Scientist: The target is a bacterial toxin: MNRFRLSPEAVQDITAIWTYIAQDNVSMARRVRLELLAVCRRLSQNPGIGHRREDLTDKPVRFFPVYSYLIIYNPDTEPLEIVRVLHGSQNIPRLLE

The starting nanobody, numbered sequentially along its chain, is: EVQLLESGGGEVQPGGSLRLSCAASGFFIMLFDMSWYRQAPGKQREWVSTIEFDSSTKYAESVKGRFTISRDNAKNTLYLQMSSLRAEDTAVYYCAKAKYVGSDDYRPEDYDYWGQGTLVTVKP

Folding the sequences together gives this model.
Amino acid sequence: MNRFRLSPEAVQDITAIWTYIAQDNVSMARRVRLELLAVCRRLSQNPGIGHRREDLTDKPVRFFPVYSYLIIYNPDTEPLEIVRVLHGSQNIPRLLE
Amino acid sequence: EVQLLESGGGEVQPGGSLRLSCAASGFFIMLFDMSWYRQAPGKQREWVSTIEFDSSTKYAESVKGRFTISRDNAKNTLYLQMSSLRAEDTAVYYCAKAKYVGSDDYRPEDYDYWGQGTLVTVKP
């Protein structure tokens, strides 16, 4: 209960975020990583708190914002599946195809 | 490919100390919960300690106060500092990666990768 799994793509997403920030600010990179993962745990406890974005995708996923990033997850999974963690400025529809 | 490679085992007198290392490759340990297990001859694998993604630590009652789990994210390496060693600590020690984050119990089936182990022998 209260468990989540990172998809291979989500692992790559979080790793890239950490790597990018750590080039200039390791303390901030650590804080962002911890907050992203802490929110993933919160979503595993209450999968309904994110929002559907039918304008971006027809996949069965919800979105939850953390800093400038969107945690994209399938609320109907157990353990909760984290599908992607993307920056809000990215081409979200394309990256979810 | 995910690999976990333990080292640092050996023979030690009662009351002695050892530091075990687990070098990880193929994933970043900072994204997952990581654990140490041990297996004494003729016994099942026993959970020893876990460090969670947020660096919080947990210990089996039998090792609490004597063992310290830690990690170095830059070296992608997990550690177990063992002190005040006793004969009952003699075992093969394994490093393990959890499948999921936030597990409430430490069952071996909740881990998807295991090292080959390093032997710790505490002499009588």
């Amino acid at each position: 209960m209260n468990r989540f799994r990172l998809s291979p793509e989500a692992v790559q997403d979080i790793t890239a975020i950490w790597t990018y920030i750590a080039q200039d600010n390791v303390s901030m990179a650590r804080r962002v990583r911890l907050e992203l993962l802490a929110v993933c745990r919160r979503l595993s406890q209450n999968p309904g708190i994110g929002h559907r974005r039918e304008d971006l995708t027809d996949k069965p996923v919800r979105f939850f914002p953390v800093y400038s990033y969107l945690i994209i997850y399938n609320p109907d999974t157990e353990p909760l599946e984290i599908v992607r963690v993307l920056h809000g400025s990215q081409n979200i529809p394309r990256l979810l195809e | 490919e995910v690999q976990l490679l333990e080292s640092g085992g050996g023979e030690v007198q009662p009351g002695g100390s050892l530091r075990l290392s687990c070098a990880a490759s193929g994933f970043f340990i900072m994204l997952f919960d990581m654990s140490w297990y041990r297996q004494a001859p003729g016994k099942q694998r026993e959970w020893v300690s876990t460090i969670e993604f947020d660096s919080s630590t947990k210990y089996a009652e039998s090792v609490k106060g004597r063992f310290t789990i830690s990690r170095d994210n830059a070296k992608n390496t997990l550690y177990l500092q063992m002190s005040s060693l006793r004969a009952e600590d003699t075992a093969v020690y394994y490093c393990a990666k959890a499948k999921y984050v936030g597990s409430d119990d430490y069952r071996p089936e909740d881990y998807d990768y295991w090292g080959q182990g390093t032997l710790v022998t505490v002499k009588p």

Every structure and effect here comes from computational prediction rather than measurement.

What happens with the binder edits Met30 to Glu in CDR1, Phe53 to Val in CDR2 and Val101 to Thr in CDR3?

Colleague: That mutant is predicted to diminish binding greatly. In the starting design, our baseline, Met30 lies against toxin Trp18 and Arg33, Phe53 against toxin Leu37, Ala38 and Arg41, and Val101 against toxin Phe4. Shrinking these greasy side chains or making them polar plausibly spoils the fit, but the mutant cannot be placed reliably.

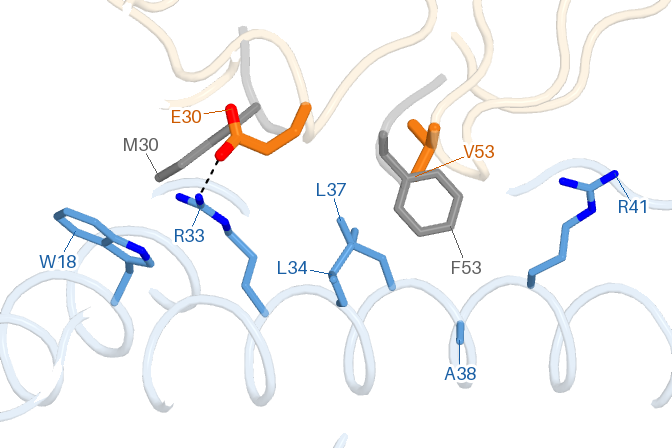
Binder Phe53 to Val and Met30 to Glu, with old side chains gray, new ones orange and toxin residues, including Trp18, Arg33 and Leu37, blue. These views use one predicted model apiece and draw its polar contacts as dashes; the text counts only contacts that most of the models share.

Scientist: What about Phe53 to Gln, with Tyr100 to Trp and Ser103 to Asp in CDR3?

Colleague: It is expected to be a much weaker binder. Baseline Tyr100 rests on toxin Arg3, Arg5 and Pro79, while Ser103 only grazes Arg3. Polar Gln may suit the helix around toxin Leu37 poorly, though the modelled complex is too uncertain to show new contacts.

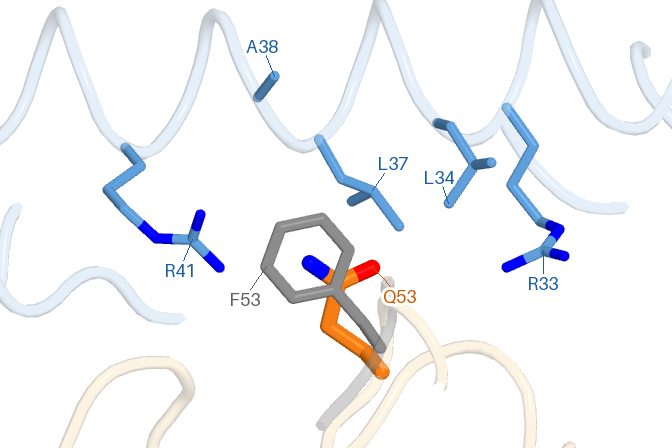
Binder Phe53 to Gln beside toxin Arg33, Leu37 and Arg41.

Scientist: And Tyr100 to Phe with Asp105 to Thr, both in CDR3?

Colleague: The pair is predicted to be harmful. Phe keeps the same toxin partners as Tyr, and binder position 105 has no lasting contact either way. Binder Phe53 slips off toxin Ala38, but the contacts offer no clear explanation.

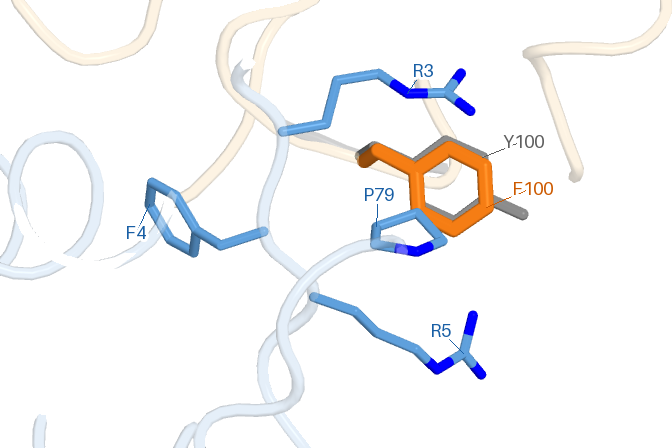
Binder Tyr100 to Phe near toxin Arg3, Arg5 and Pro79.

Scientist: Suppose Tyr100 to Phe comes with Glu52 to Asn in CDR2.

Colleague: That is predicted to be harmless, with binding about unchanged, so the baseline stays. The ring still meets toxin Arg3, Arg5 and Pro79, while Asn52 gives up the salt bridge to toxin Arg41. This suggests that neither that bridge nor the Tyr hydroxyl is essential.

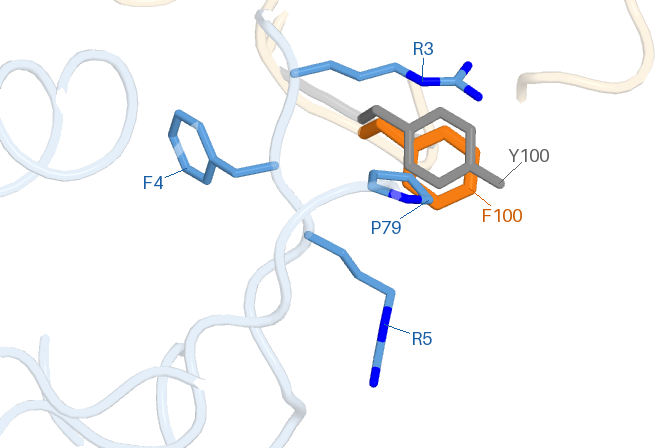
Binder Tyr100 to Phe with toxin Arg3, Phe4, Arg5 and Pro79.

Scientist: How do Phe53 to Val and Tyr100 to His fare?

Colleague: They are expected to give a weaker binder. Val53 only skims the toxin helix and lacks the backbone hydrogen bond to its Arg33, and His100 loses toxin Arg5. Binder Leu31 gains toxin Val11, but that apparently cannot make up for the surface the smaller side chains leave uncovered.

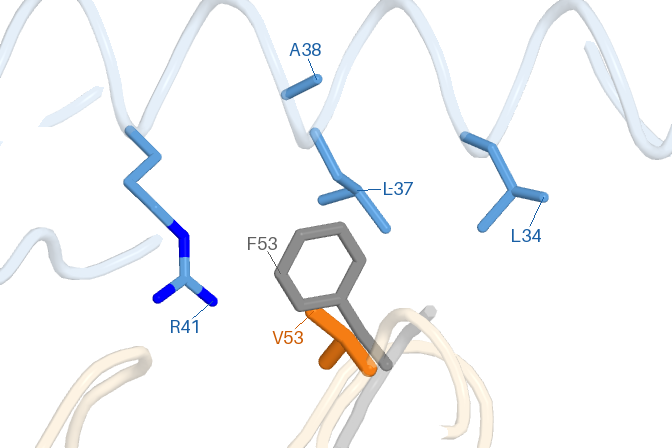
Binder Phe53 to Val facing toxin Leu34, Leu37, Ala38 and Arg41.

Scientist: What about Phe53 to Tyr and Ser55 to Asp, both in CDR2?

Colleague: This mutant is predicted to boost binding and becomes the baseline. Tyr53 retains toxin Leu37 and the backbone bond to Arg33, and hydrogen bonds to Arg41. Where Ser55 had no stable partner, Asp forms salt bridges with toxin Arg30 and Arg33. Binder Leu31 also settles against toxin Leu6, Val11 and Ile14. An acid suits that positive patch, though the two edits' effects cannot be separated.

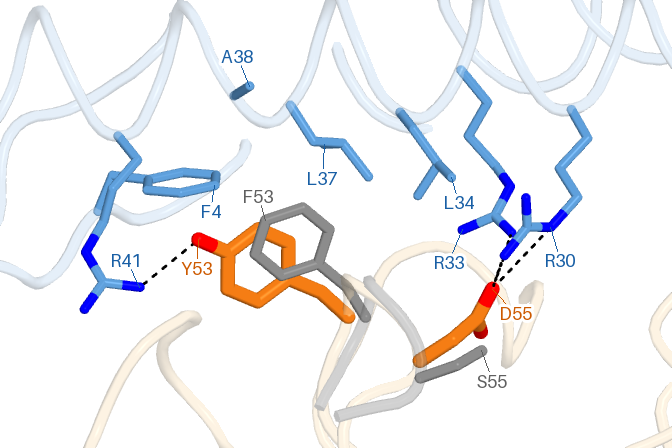
Binder Phe53 to Tyr and Ser55 to Asp beside toxin Arg30, Arg33, Leu37 and Arg41.

Scientist: From there, what do Phe28 to Trp in CDR1 and Gly102 to Asp in CDR3 do?

Colleague: They are predicted to be very harmful. Baseline Phe28 touches toxin Thr15, and Gly102 brushes toxin Asn2, Arg3 and Arg41. Larger residues might crowd these spots, or the loop may need glycine's flexibility. With no dependable arrangement for the mutant, both are guesses.

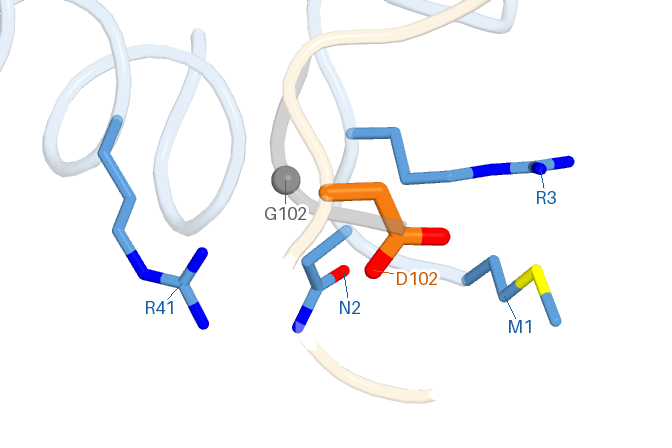
Binder Gly102 to Asp near toxin Asn2, Arg3 and Arg41.

Scientist: And Met30 to Gln with Ser103 to Tyr?

Colleague: A far weaker binder is expected. Gln30 holds toxin Arg33 but loses Thr15 and Trp18, which Met reaches in this baseline. Tyr103 leans more fully on toxin Arg3, yet binder Leu31 leaves toxin Leu6 and Val11, and Tyr53 loses its bond to Arg41. A polar amide probably replaces methionine poorly beside tryptophan.

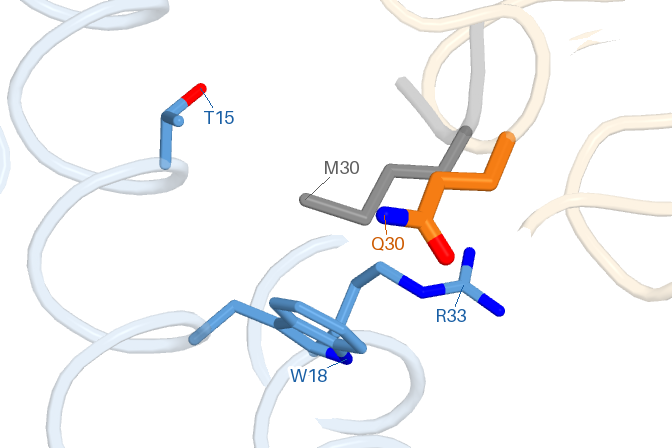
Binder Met30 to Gln with toxin Thr15, Trp18 and Arg33.

Scientist: How about Met30 to Glu with Tyr53 to Met?

Colleague: These edits are predicted to diminish binding sharply. Glu30 gains a salt bridge to toxin Arg33 but abandons Thr15 and Trp18. Met53 touches toxin Phe4 and Leu37 without the hydrogen bonds Tyr made. Binder Asp55 also loses its bridges, so the new charge pair seems to come at a high price.

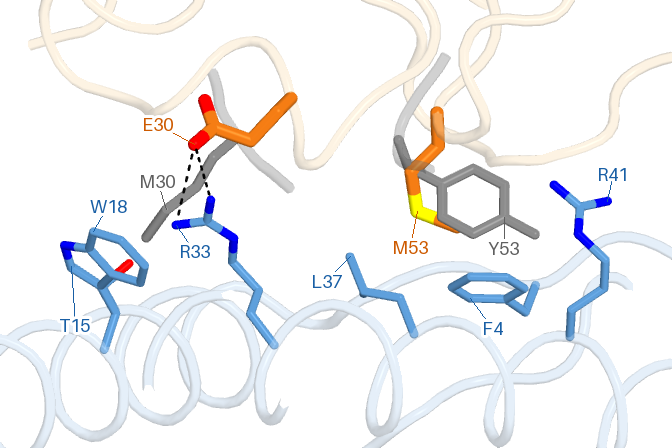
Binder Tyr53 to Met and Met30 to Glu among toxin Phe4, Trp18, Arg33 and Leu37.

Scientist: What of Tyr53 to Phe, with Ala98 to Gly and Val101 to Ile in CDR3?

Colleague: The combination is predicted to be helpful, and all three edits enter the baseline. Phe53 lies along toxin Leu34, Leu37 and Arg41. Ile101 keeps the backbone pairing with toxin Phe4 and extends to Leu6, while position 98 still has no regular partner. The added hydrophobic contact may outweigh binder Leu31 losing toxin Leu6 and Asp55 losing its bridge to Arg33.

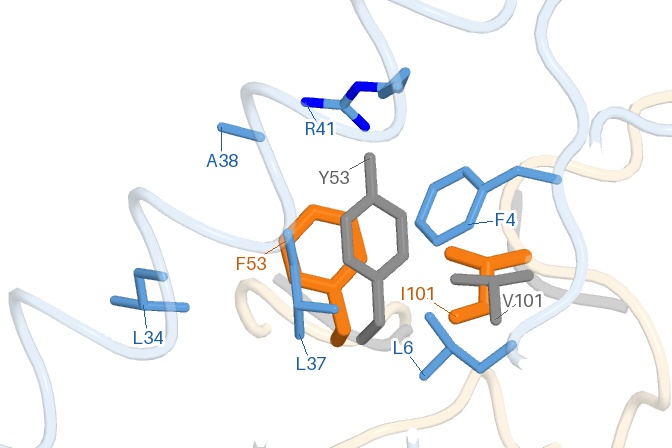
Binder Tyr53 to Phe and Val101 to Ile beside toxin Phe4, Leu6, Leu34 and Leu37.

Scientist: Within CDR3, what about Tyr100 to Asp, Ile101 to Val and Pro108 to Glu?

Colleague: That mutant is expected to be a weaker binder. Asp100 forms salt bridges with toxin Arg3 and Arg5 but no longer lies against Arg5. Val101 falls short of toxin Leu6, and position 108 remains unengaged. Charge pairing may be a poor substitute for a ring here, although the other edits could contribute.

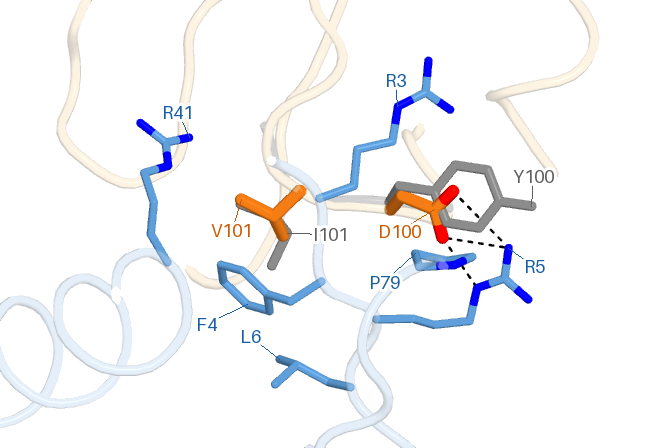
Binder Tyr100 to Asp and Ile101 to Val along toxin Arg3, Phe4, Arg5 and Leu6.

Scientist: And Met30 to Leu, Tyr100 to Glu and Ser103 to Ile?

Colleague: Together they are predicted to be harmful. Leu30 loses toxin Trp18, which binder Phe28 picks up. Glu100 bridges to toxin Arg3 but loses Arg5, and Ile103, like Ser, hardly reaches Arg3. Binder Asp104 and Asp105 also pair with Arg3, so extra salt bridges again seem unable to replace close packing.

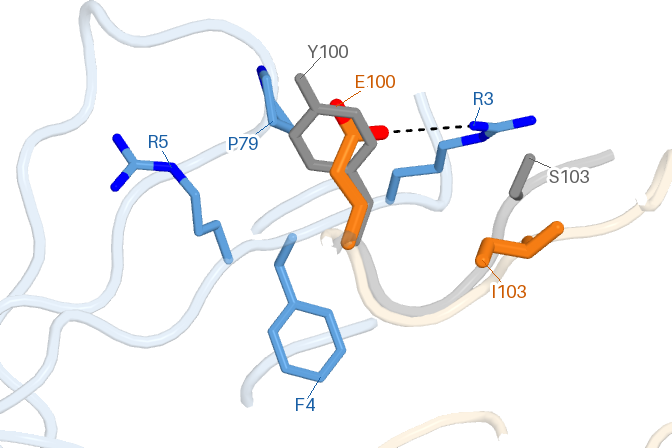
Binder Tyr100 to Glu and Ser103 to Ile near toxin Arg3, Arg5 and Pro79.

Scientist: What happens with Phe28 to Pro, Glu52 to Asn and Ile101 to Val?

Colleague: This is expected to be a stronger binder, and it becomes the baseline. Position 28 shifts from toxin Thr15 to Val11. Asn52 releases toxin Arg41, which pairs with binder Asp104 instead, and Val101 here keeps both toxin Phe4 and Leu6. Binder Leu31 regains toxin Leu6, and Asp55 regains Arg33. Proline may set CDR1 in a suitable shape, but its effect is not isolated.

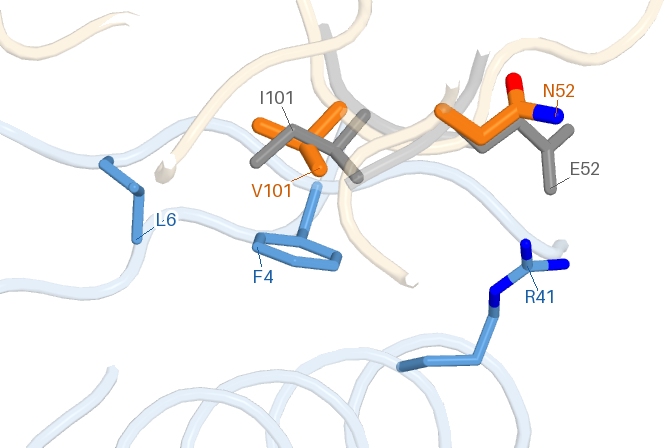
Binder Ile101 to Val and Glu52 to Asn with toxin Phe4, Leu6 and Arg41.

Scientist: How do Tyr100 to Val and Ser103 to Gly compare with that?

Colleague: They are predicted to diminish binding. Val100 keeps toxin Arg3 and Pro79 but misses Arg5, while position 103 still just grazes Arg3. Binder Val101 loses toxin Leu6 and Asp104 loses Arg41, hinting that the edits unsettle the rest of CDR3.

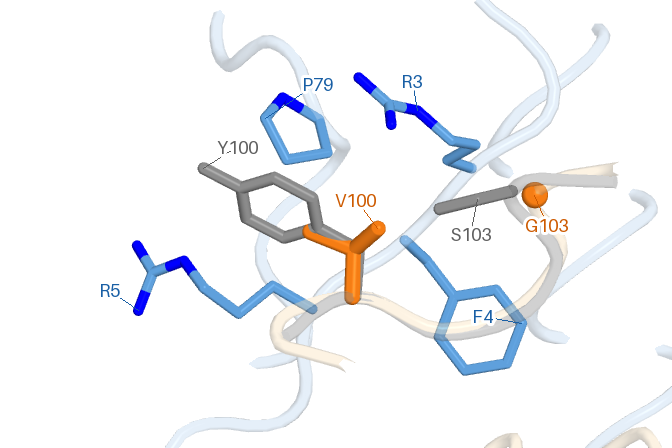
Binder Tyr100 to Val and Ser103 to Gly beside toxin Arg3, Arg5 and Pro79.

Scientist: What about Asp55 to Gln, Tyr100 to Gln and Gly102 to Tyr?

Colleague: That set is predicted to be severely harmful. It removes the charge facing toxin Arg30 and Arg33, takes away the ring over Arg3 and Arg5, and adds bulk near Asn2. Any of these could matter, and the mutant's position on the toxin is too uncertain to say more.

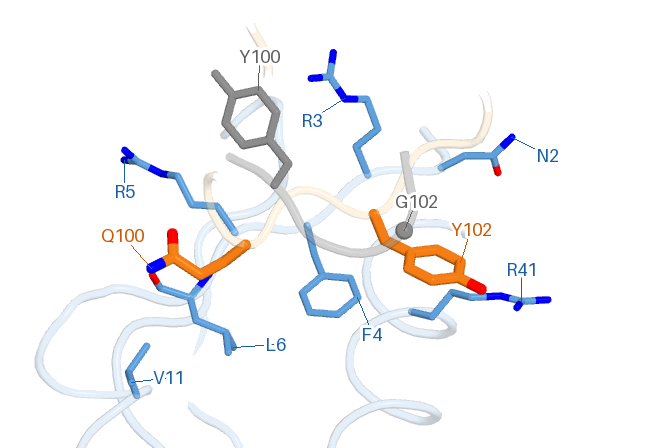
Binder Tyr100 to Gln and Gly102 to Tyr near toxin Asn2, Arg3, Arg5 and Arg41.

Scientist: And Pro28 to Phe, Tyr100 to Phe and Val101 to Ile?

Colleague: A weaker binder is expected. Position 28 returns from toxin Val11 to Thr15, while Phe100 and Ile101 keep their predecessors' contacts. That points tentatively to the value of Pro28, although subtler CDR3 effects remain possible.

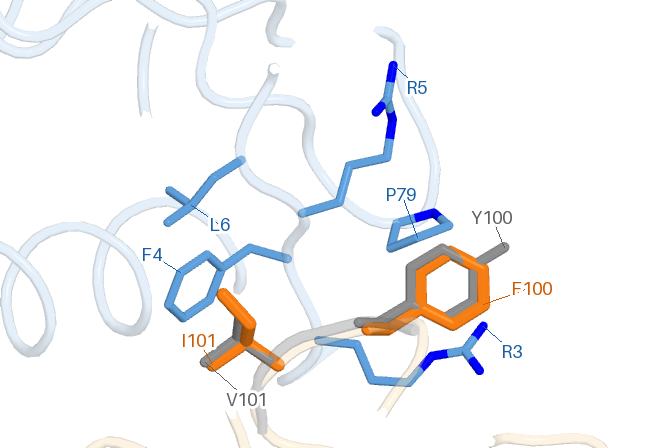
Binder Val101 to Ile and Tyr100 to Phe along toxin Arg3, Phe4, Arg5 and Leu6.

Scientist: What do Met30 to Asp and Phe32 to Ile in CDR1 do alongside Val101 to Trp?

Colleague: They are predicted to diminish binding greatly. Asp30 bridges to toxin Arg30 and Arg33 but loses Trp18 and the backbone bond to Arg33. Ile32 loses toxin Val11, while Trp101 adds toxin Arg5 and Leu37. Binder Pro28, Leu31 and Phe53 also shed contacts, suggesting a disturbed fit against the helices.

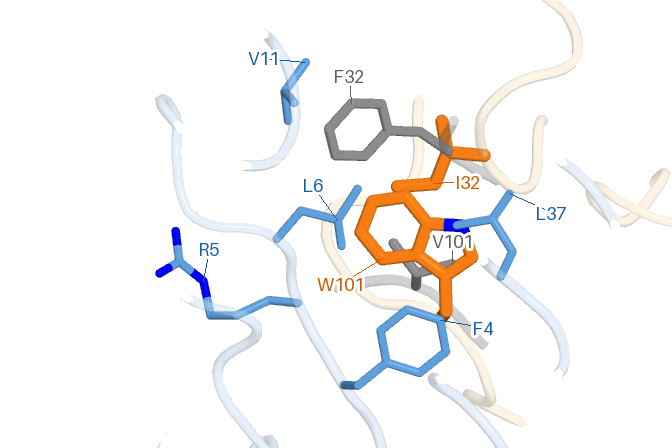
Binder Val101 to Trp and Phe32 to Ile among toxin Phe4, Leu6, Val11 and Leu37.

Scientist: Which design comes out best overall?

Colleague: The one that differs from the start by Phe28 to Pro, Glu52 to Asn, Ser55 to Asp and Ala98 to Gly. It is expected to be a much stronger binder than the start, and its interface is predicted with confidence: EVQLLESGGGEVQPGGSLRLSCAASGFPIMLFDMSWYRQAPGKQREWVSTINFDDSTKYAESVKGRFTISRDNAKNTLYLQMSSLRAEDTAVYYCAKGKYVGSDDYRPEDYDYWGQGTLVTVKP

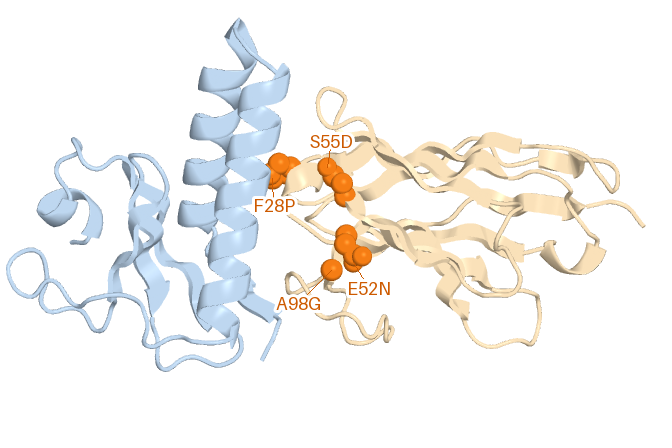
The whole final complex, with the toxin pale blue, the binder pale orange and side chains that differ from the start as orange spheres.

Scientist: So what does this toxin want from a binder?

Colleague: The predictions favor hydrophobic packing supported by well-placed acids. In CDR1, that means Met30 against toxin Trp18 and Arg33, with Pro28, Leu31 and Phe32 gathered around toxin Val11. In CDR2, they favor Phe or Tyr at 53 over toxin Leu37, and Asp55 facing toxin Arg30 and Arg33. In CDR3, they favor Tyr100, or perhaps Phe, across toxin Arg3, Arg5 and Pro79, and Val or Ile at 101 pairing backbones with toxin Phe4. Binder Asp104 and Asp110 add bridges to toxin Arg41 and Arg3, respectively.

They disfavor polar replacements for Met30, nonaromatic residues at 53 or 100, and possibly anything larger than Gly at 102, though all of this is inferred from combined edits. Despite the toxin's many arginines, mutants that trade packing at 30 or 100 for a salt bridge are consistently predicted to be weaker binders.